Recognition of a coil-containing protein by a nanobody

The starting design was a 122-residue nanobody set against a largely helical face of its target, a coil-containing protein.

Target sequence: MKKYPQEKFNSVNQYMNELEETIEILELEISRLKIWRNENFFHNGTAIGHMNMEYRTRLKKEVARLREELKDRDETRKLFDSTYEK

Starting nanobody: QVQLQESGGGLVQAGGSLRLSCAVSGSTSGIDNMDWYRQAPGKQRELVASLASDGTTGYADSVKGRFTITRDNAKNTVYLQMNSLKPEDTAVYYCHADFDVRARWIEDFDYWGQGTQVTVSS

Modelled complex:
């Protein structure tokens, strides 16, 4: 019978928590940039406006990537739970 | 999934008017803003008008006072009324949906239509 790998399980949970925290930070920044655009429509056609909206688009893509990673880690954790006795 | 389809583009004389439509299919839950962008050949795509879920609107200075963005929630359709059109308004116009990144049911947060050509002759 395989020994319960508590240290590996804790490492997965810690990494998932770090992903969730990163996602929350990025979500806040994406929201702040939306608010900035709505309040600062004057800058829409400026270099600053283009840079901010491109940056916001990159942040959205990173959130999507991190959510995929979080899903993958959660599936690994579920397989881990089903494989080992507590 | 969400799909956007623009219509209403065409050829119009300067000073004329057009109304663009953007039909939204799929769930509209979680949309923060519906936007109109345009892109003239050789130029960057630019934000023209925006309508937030709370009804707040914003317009680029170049179209302010001439263009109006509205929404018909019963038809899930967003409109861009374009009045006093100028040759400088000639572009492909794109509809865009900007989803709240906290919407758990959706994996993409930016949806674009295929565009509709607006050509304003002098």
């Amino acid at each position: 019978m395989k020994k319960y790998p508590q240290e590996k399980f804790n490492s997965v949970n810690q990494y998932m928590n770090e992903l969730e925290e990163t996602i929350e930070i990025l979500e806040l920044e994406i929201s702040r940039l939306k608010i900035w655009r709505n309040e600062n429509f004057f800058h829409n056609g400026t270099a600053i406006g283009h840079m901010n909206m491109e940056y916001r688009t990159r942040l959205k893509k990173e959130v999507a990537r991190l959510r995929e990673e979080l899903k993958d880690r959660d599936e690994t954790r579920k397989l881990f739970d089903s494989t080992y006795e507590k | 999934q969400v799909q956007l389809q623009e219509s209403g583009g065409g050829l119009v004389q300067a000073g004329g008017s057009l109304r663009l439509s953007c039909a939204v299919s799929g769930s509209t839950s979680g949309i923060d803003n519906m936007d109109w962008y345009r892109q003239a050949p050789g130029k960057q795509r630019e934000l023209v008008a925006s309508l937030a879920s709370d009804g707040t609107t914003g317009y680029a200075d170049s179209v302010k006072g001439r263009f109006t963005i509205t929404r018909d929630n019963a038809k899930n359709t967003v409109y861009l009324q374009m009045n006093s059109l100028k040759p400088e308004d000639t572009a492909v116009y794109y509809c865009h949906a900007d989803f709240d990144v906290r919407a758990r049911w959706i994996e993409d947060f930016d949806y674009w239509g295929q565009g509709t050509q607006v050509t304003v002759s002098s």

The structures and binding outcomes described here were all predictions, with no experimental measurements behind them. Residues are numbered sequentially along each chain, without an antibody numbering scheme.

The binder's Asp32 and Asp35, in CDR1, formed salt bridges with target Lys34 and Arg37, respectively. Framework Leu47 and CDR2 Ser50 lay against target Phe41, with Ser50 also hydrogen-bonded to Arg37. In CDR3, Asp98 paired with target Arg56 and Lys60, Phe109 and Asp110 also met Lys60, and Val101 rested on target Glu27 and Ile30. Each variant was compared with the parent sequence, the best design up to that point.

1. When glycine 58 to leucine and tyrosine 59 to methionine were applied in CDR2, predicted binding strengthened greatly. Gly58 had only grazed target Phe41, whereas Leu58 rested against Asn38 and Phe41, plausibly supplying missing nonpolar surface. Position 59 remained marginal. The pose shifted, and binder Asn33 gained a hydrogen bond to target Lys34. Both replacements entered the parent sequence.

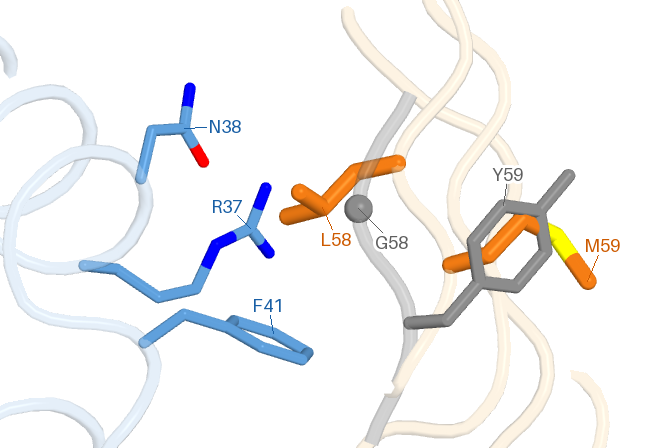
Glycine 58 to leucine and tyrosine 59 to methionine, with old side chains gray, new ones orange, and target Arg37, Asn38 and Phe41 blue. The close-ups each come from a single predicted structure, whose polar contacts are dashed; the text goes by what most predictions agree on, which may be fewer bonds.

2. Once aspartate 98 to asparagine and phenylalanine 99 to serine were introduced in CDR3, expected binding fell far below that of the parent sequence. No reliable pose emerged. Asparagine resembles aspartate in shape but lacks the charge that paired with target Arg56 and Lys60, a likely cause, although Phe99's faint contact with Lys60 could also have mattered.

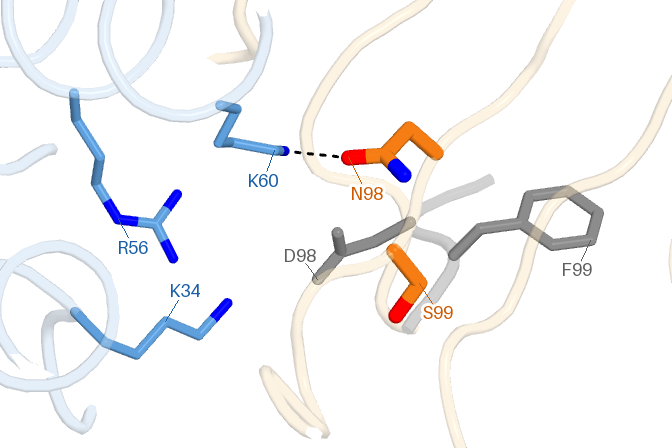
Aspartate 98 to asparagine and phenylalanine 99 to serine, with target Lys34, Arg56 and Lys60.

3. Here aspartate 98 to tyrosine and arginine 102 to tyrosine were examined. Predicted binding was greatly diminished, and the binder could not be placed with confidence. Arg102 had merely brushed target Glu27 and Arg67, so suspicion fell more on exchanging the salt-bridging Asp98 for a bulky, neutral ring.

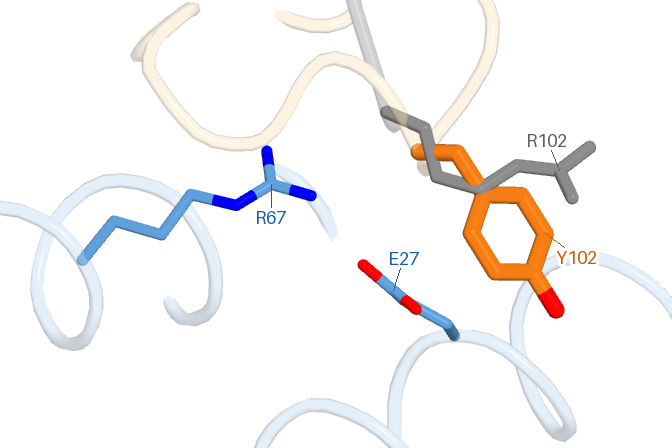
Arginine 102 to tyrosine, laid onto the parent's pose, with target Glu27 and Arg67.

4. The form carrying asparagine 33 to tryptophan and serine 50 to lysine was predicted to grip much less tightly. Asn33 had bonded to target Lys34, and Ser50 had lain at the edge of Arg37. In a different pose, Trp33 met target Lys8, Thr76 and Phe80, and Lys50 met Thr76. Added bulk and positive charge may have suited the original basic site poorly.

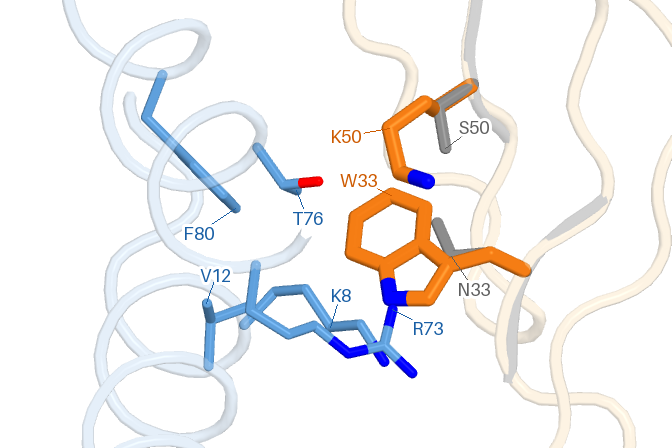
Asparagine 33 to tryptophan and serine 50 to lysine, the old binder laid onto the new pose, with target Lys8, Thr76 and Phe80.

5. With aspartate 35 to threonine and phenylalanine 99 to tryptophan, modelled binding dropped sharply. No dependable pose remained. In the parent sequence these residues only skimmed target Arg37 and Lys60, respectively, so their contacts did not explain the loss.

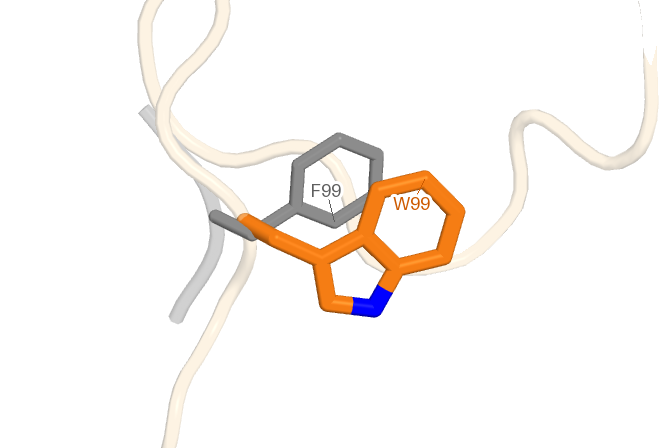
Phenylalanine 99 to tryptophan, laid onto the parent's pose, with no target residue near enough to draw.

6. When leucine 58 to glycine and tryptophan 105 to tyrosine were applied, predicted binding weakened greatly. Glycine gave up leucine's packing against target Asn38 and Phe41, and binder Asn33 lost its bond to target Lys34. Neither residue at CDR3 position 105 made steady contact, which pointed toward the missing leucine.

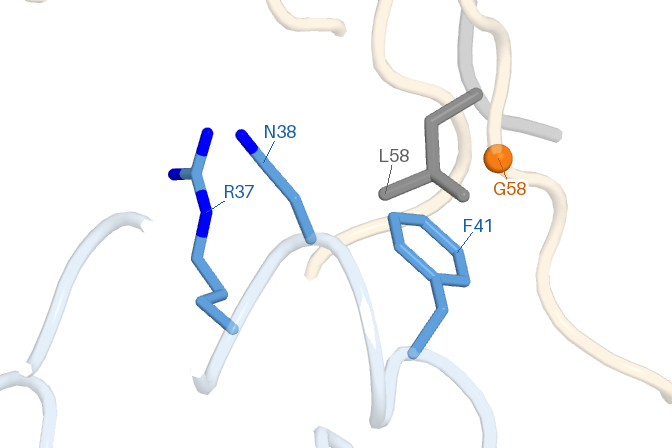
Leucine 58 to glycine, with target Arg37, Asn38 and Phe41.

7. Once asparagine 33 to serine was combined with leucine 58 to glycine, binding was expected to decrease. Ser33 preserved the hydrogen bond to target Lys34, and binder Asp98 gained a salt bridge to that lysine. These polar contacts apparently could not offset the packing lost at target Asn38 and Phe41.

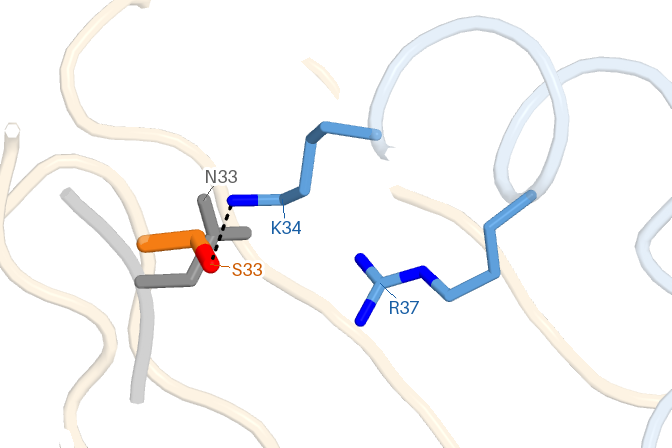
Asparagine 33 to serine, with target Lys34 and Arg37.

8. Here leucine 58 to glycine was examined with isoleucine 106 to valine. Computed binding was diminished. CDR3 position 106 had no lasting target contact in either form, while the leucine's packing and Asn33's bond to target Lys34 disappeared. The recurring pattern supported a role for Leu58, although it was never replaced alone.

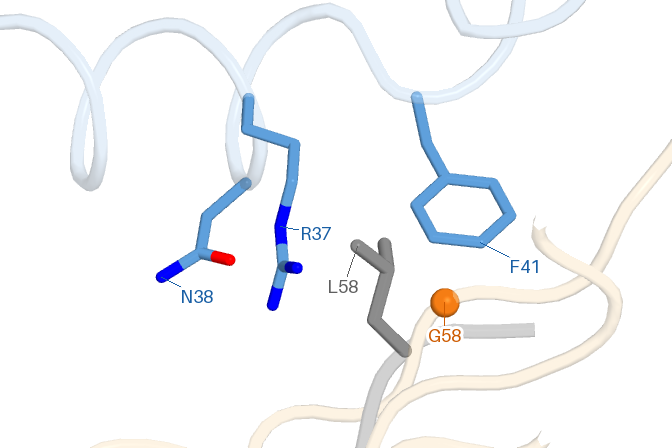
Leucine 58 to glycine, beside target Arg37, Asn38 and Phe41.

9. The form with aspartate 98 to threonine and phenylalanine 99 to proline was predicted to hold far less tightly. Its placement was uncertain. Threonine could not reproduce the salt bridges to target Arg56 and Lys60, and proline may also have distorted the CDR3 backbone.

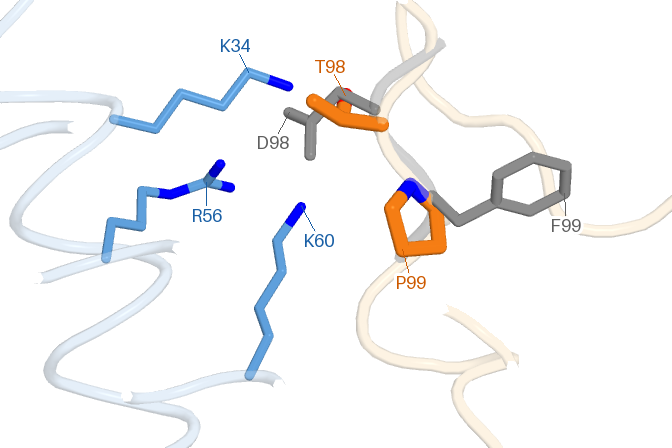
Aspartate 98 to threonine and phenylalanine 99 to proline, laid onto the parent's pose, with target Lys34, Arg56 and Lys60.

10. With asparagine 33 to threonine and phenylalanine 109 to tyrosine, predicted binding was enhanced. Thr33 retained the hydrogen bond to target Lys34. Tyr109 kept the ring's packing on target Lys60 and Ala64, adding a backbone hydrogen bond with Lys60 and a bond to Arg67, plausibly through its hydroxyl. Elsewhere, binder Leu58 reached target Arg37, Asp98 paired with target Lys34, and Arg104 moved away from the like-charged target Arg67. Both replacements were carried forward.

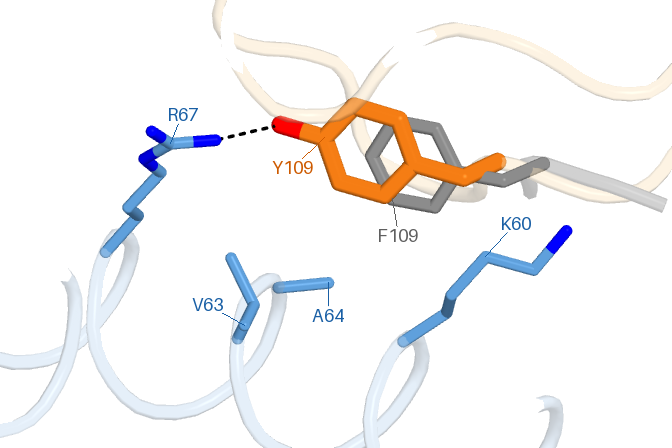
Phenylalanine 109 to tyrosine, with target Lys60, Val63, Ala64 and Arg67.

11. When aspartate 32 to tyrosine and tryptophan 105 to serine were applied, modelled binding weakened severely. No trustworthy pose was found. Asp32 had paired with target Lys34, and in this parent Trp105 leaned on target Arg67 and Leu70. Losing the charge may have been costly, but the two effects could not be separated.

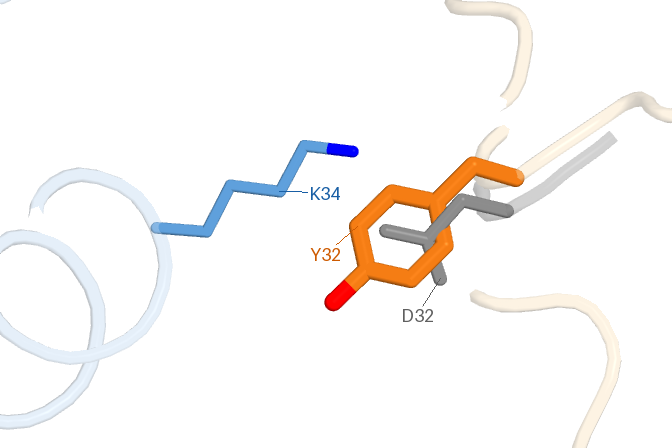
Aspartate 32 to tyrosine, with target Lys34.

12. Once aspartate 98 to tryptophan and tryptophan 105 to arginine were introduced, binding was expected to decrease steeply. The pose was unresolved. The variant removed an acid shared by target Lys34, Arg56 and Lys60 and put a positive charge where tryptophan had met target Arg67, both probably unfavorable.

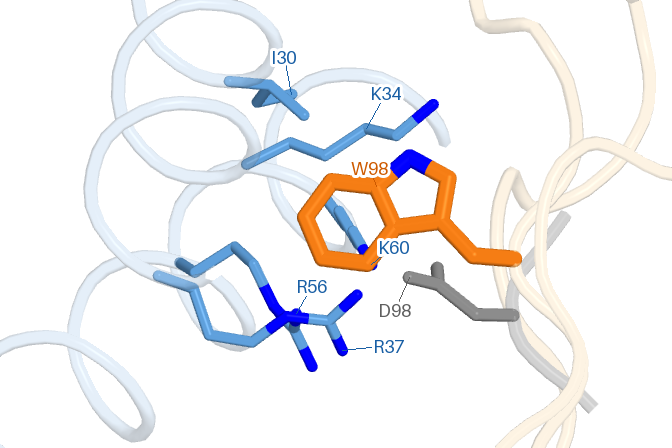
Aspartate 98 to tryptophan, with target Lys34, Arg56 and Lys60.

13. Here serine 50 to glutamine and valine 101 to alanine were examined. Predicted binding was much diminished, with no settled placement. Val101 had nestled against target Glu27, Ile30 and Lys60, its backbone bonded to Arg67. Alanine probably underfilled that space, though glutamine might also have crowded target Arg37, which Ser50 had scarcely reached.

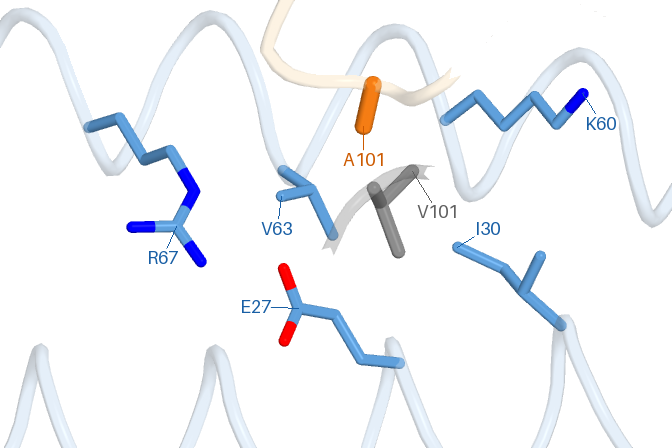
Valine 101 to alanine, with target Glu27, Ile30, Lys60 and Arg67.

14. The form bearing alanine 103 to glutamate and tryptophan 105 to aspartate was predicted to grip more tightly. Glu103 just reached target Arg67, where alanine had made no steady contact. Asp105 abandoned tryptophan's packing on target Arg67 and Leu70, and binder Arg104 again approached Arg67. These contacts did not explain the gain, though extra negative charge may have complemented the basic surface. Both replacements joined the parent sequence.

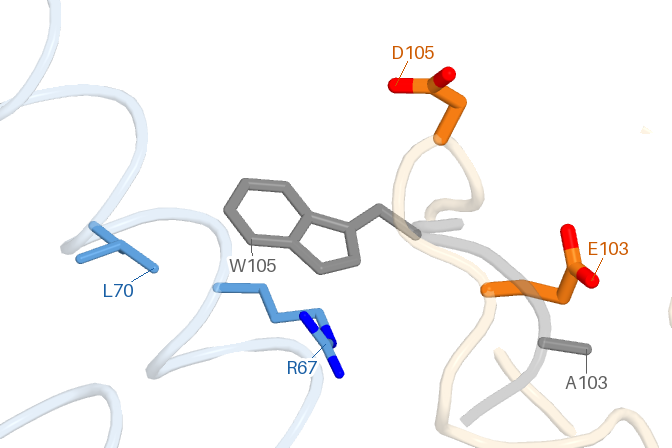
Alanine 103 to glutamate and tryptophan 105 to aspartate, with target Arg67 and Leu70.

15. With valine 101 to asparagine and arginine 102 to lysine, computed binding fell markedly. The pose shifted, and neither new residue held contact. Binder Asp108 lost a salt bridge to target Lys61, and Tyr109 left target Ala64. Since Arg102 had been peripheral, a polar group in valine's place by target Ile30 was the likelier cause.

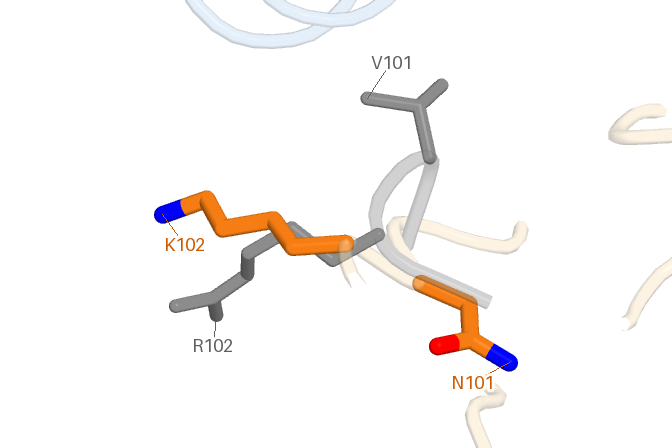
Valine 101 to asparagine and arginine 102 to lysine, the old binder laid onto the new pose, with no target residue close enough to draw.

16. When threonine 33 to isoleucine and tyrosine 109 to valine were applied, predicted binding weakened greatly. No credible pose resulted. Isoleucine lacked a hydroxyl for target Lys34, while valine was probably too short to cover target Lys60, Val63 and Ala64 and had no polar group for Arg67.

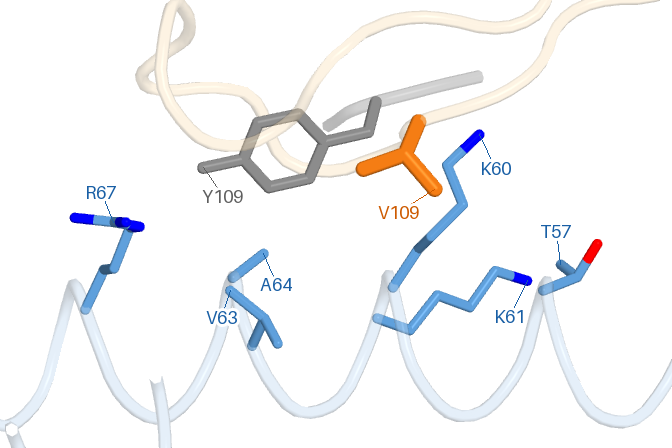
Tyrosine 109 to valine, with target Lys60, Val63, Ala64 and Arg67.

17. Once arginine 104 to lysine and tyrosine 109 to phenylalanine were introduced, expected binding fell far below the parent's. Arg104 had lain against target Arg67 despite their like charges; Lys104 made no steady contact. Phe109 retained only target Lys60, losing Val63, Ala64 and the bond to Arg67. Binder Val101 gained target Val63, but Asp108 lost target Lys61. The tyrosine hydroxyl may have steadied the loop, though its effect was not isolated.

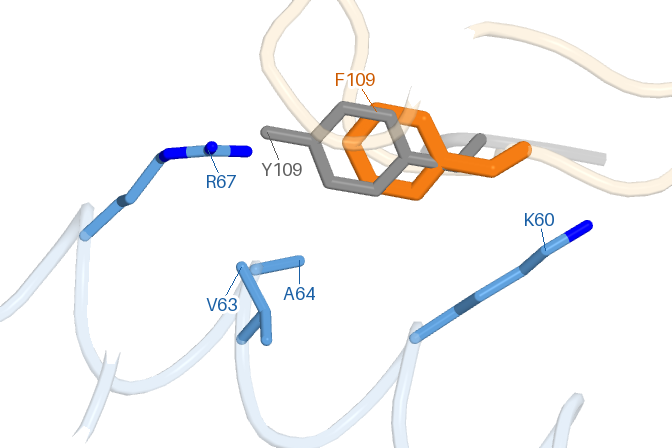
Tyrosine 109 to phenylalanine, with target Lys60, Val63, Ala64 and Arg67.

18. Here aspartate 32 to threonine and aspartate 98 to serine were examined. Predicted binding was greatly diminished, and the pose was indeterminate. Both acids had paired with target Lys34, and Asp98 also with Arg56 and Lys60. Neutral hydroxyls were presumably poor substitutes.

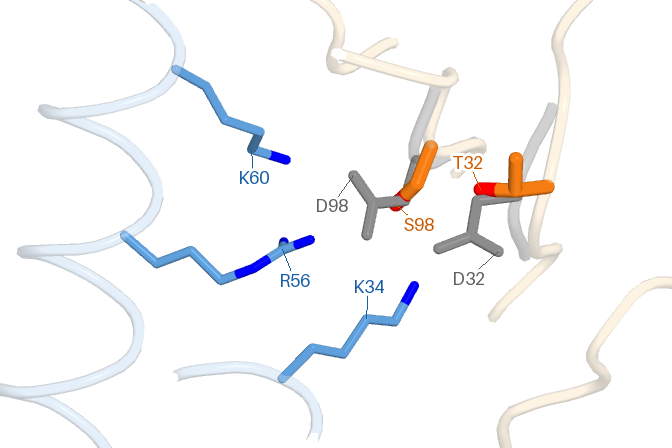
Aspartate 32 to threonine and aspartate 98 to serine, laid onto the parent's pose, with target Lys34, Arg56 and Lys60.

The best design was variant 14, which had accumulated Thr33, Leu58, Met59, Glu103, Asp105 and Tyr109. It was predicted to bind far better than the starting design, with moderate confidence in the interface.

Final nanobody: QVQLQESGGGLVQAGGSLRLSCAVSGSTSGIDTMDWYRQAPGKQRELVASLASDGTTLMADSVKGRFTITRDNAKNTVYLQMNSLKPEDTAVYYCHADFDVRERDIEDYDYWGQGTQVTVSS

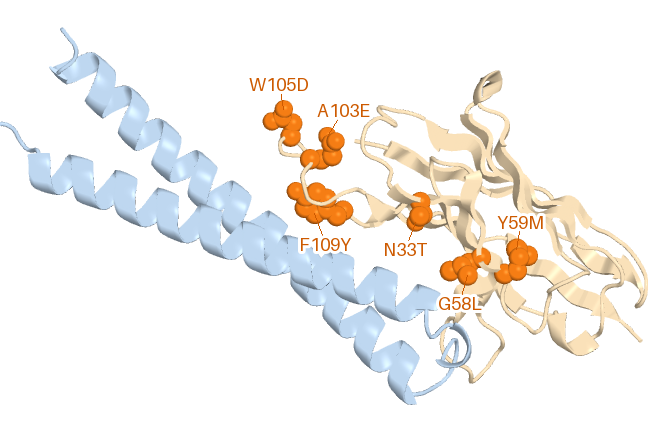
The final complex, with the target pale blue, the binder pale orange, and side chains differing from the start as orange spheres.

Because replacements came in pairs, individual roles remained inferences. The predictions favored acids facing the target's basic residues: binder Asp98 at Lys34, Arg56 and Lys60, Asp32 at Lys34, Asp108 at Lys61, and Asp110 at Lys60. They also favored nonpolar packing, with binder Leu47 and Leu58 over target Arg37 and Phe41, and Val101 against target Ile30. A small hydrogen-bonding residue suited binder position 33, and tyrosine at 109 combined a ring for the target helix with a polar tip for Arg67. Acids at 103 and 105 were favored together, despite little direct contact. The changes to avoid, by these predictions, were neutralizing Asp32 or Asp98, removing the side chain at 58, making 101 smaller or polar, enlarging 33 or 50, and stripping 109 of its hydroxyl or ring.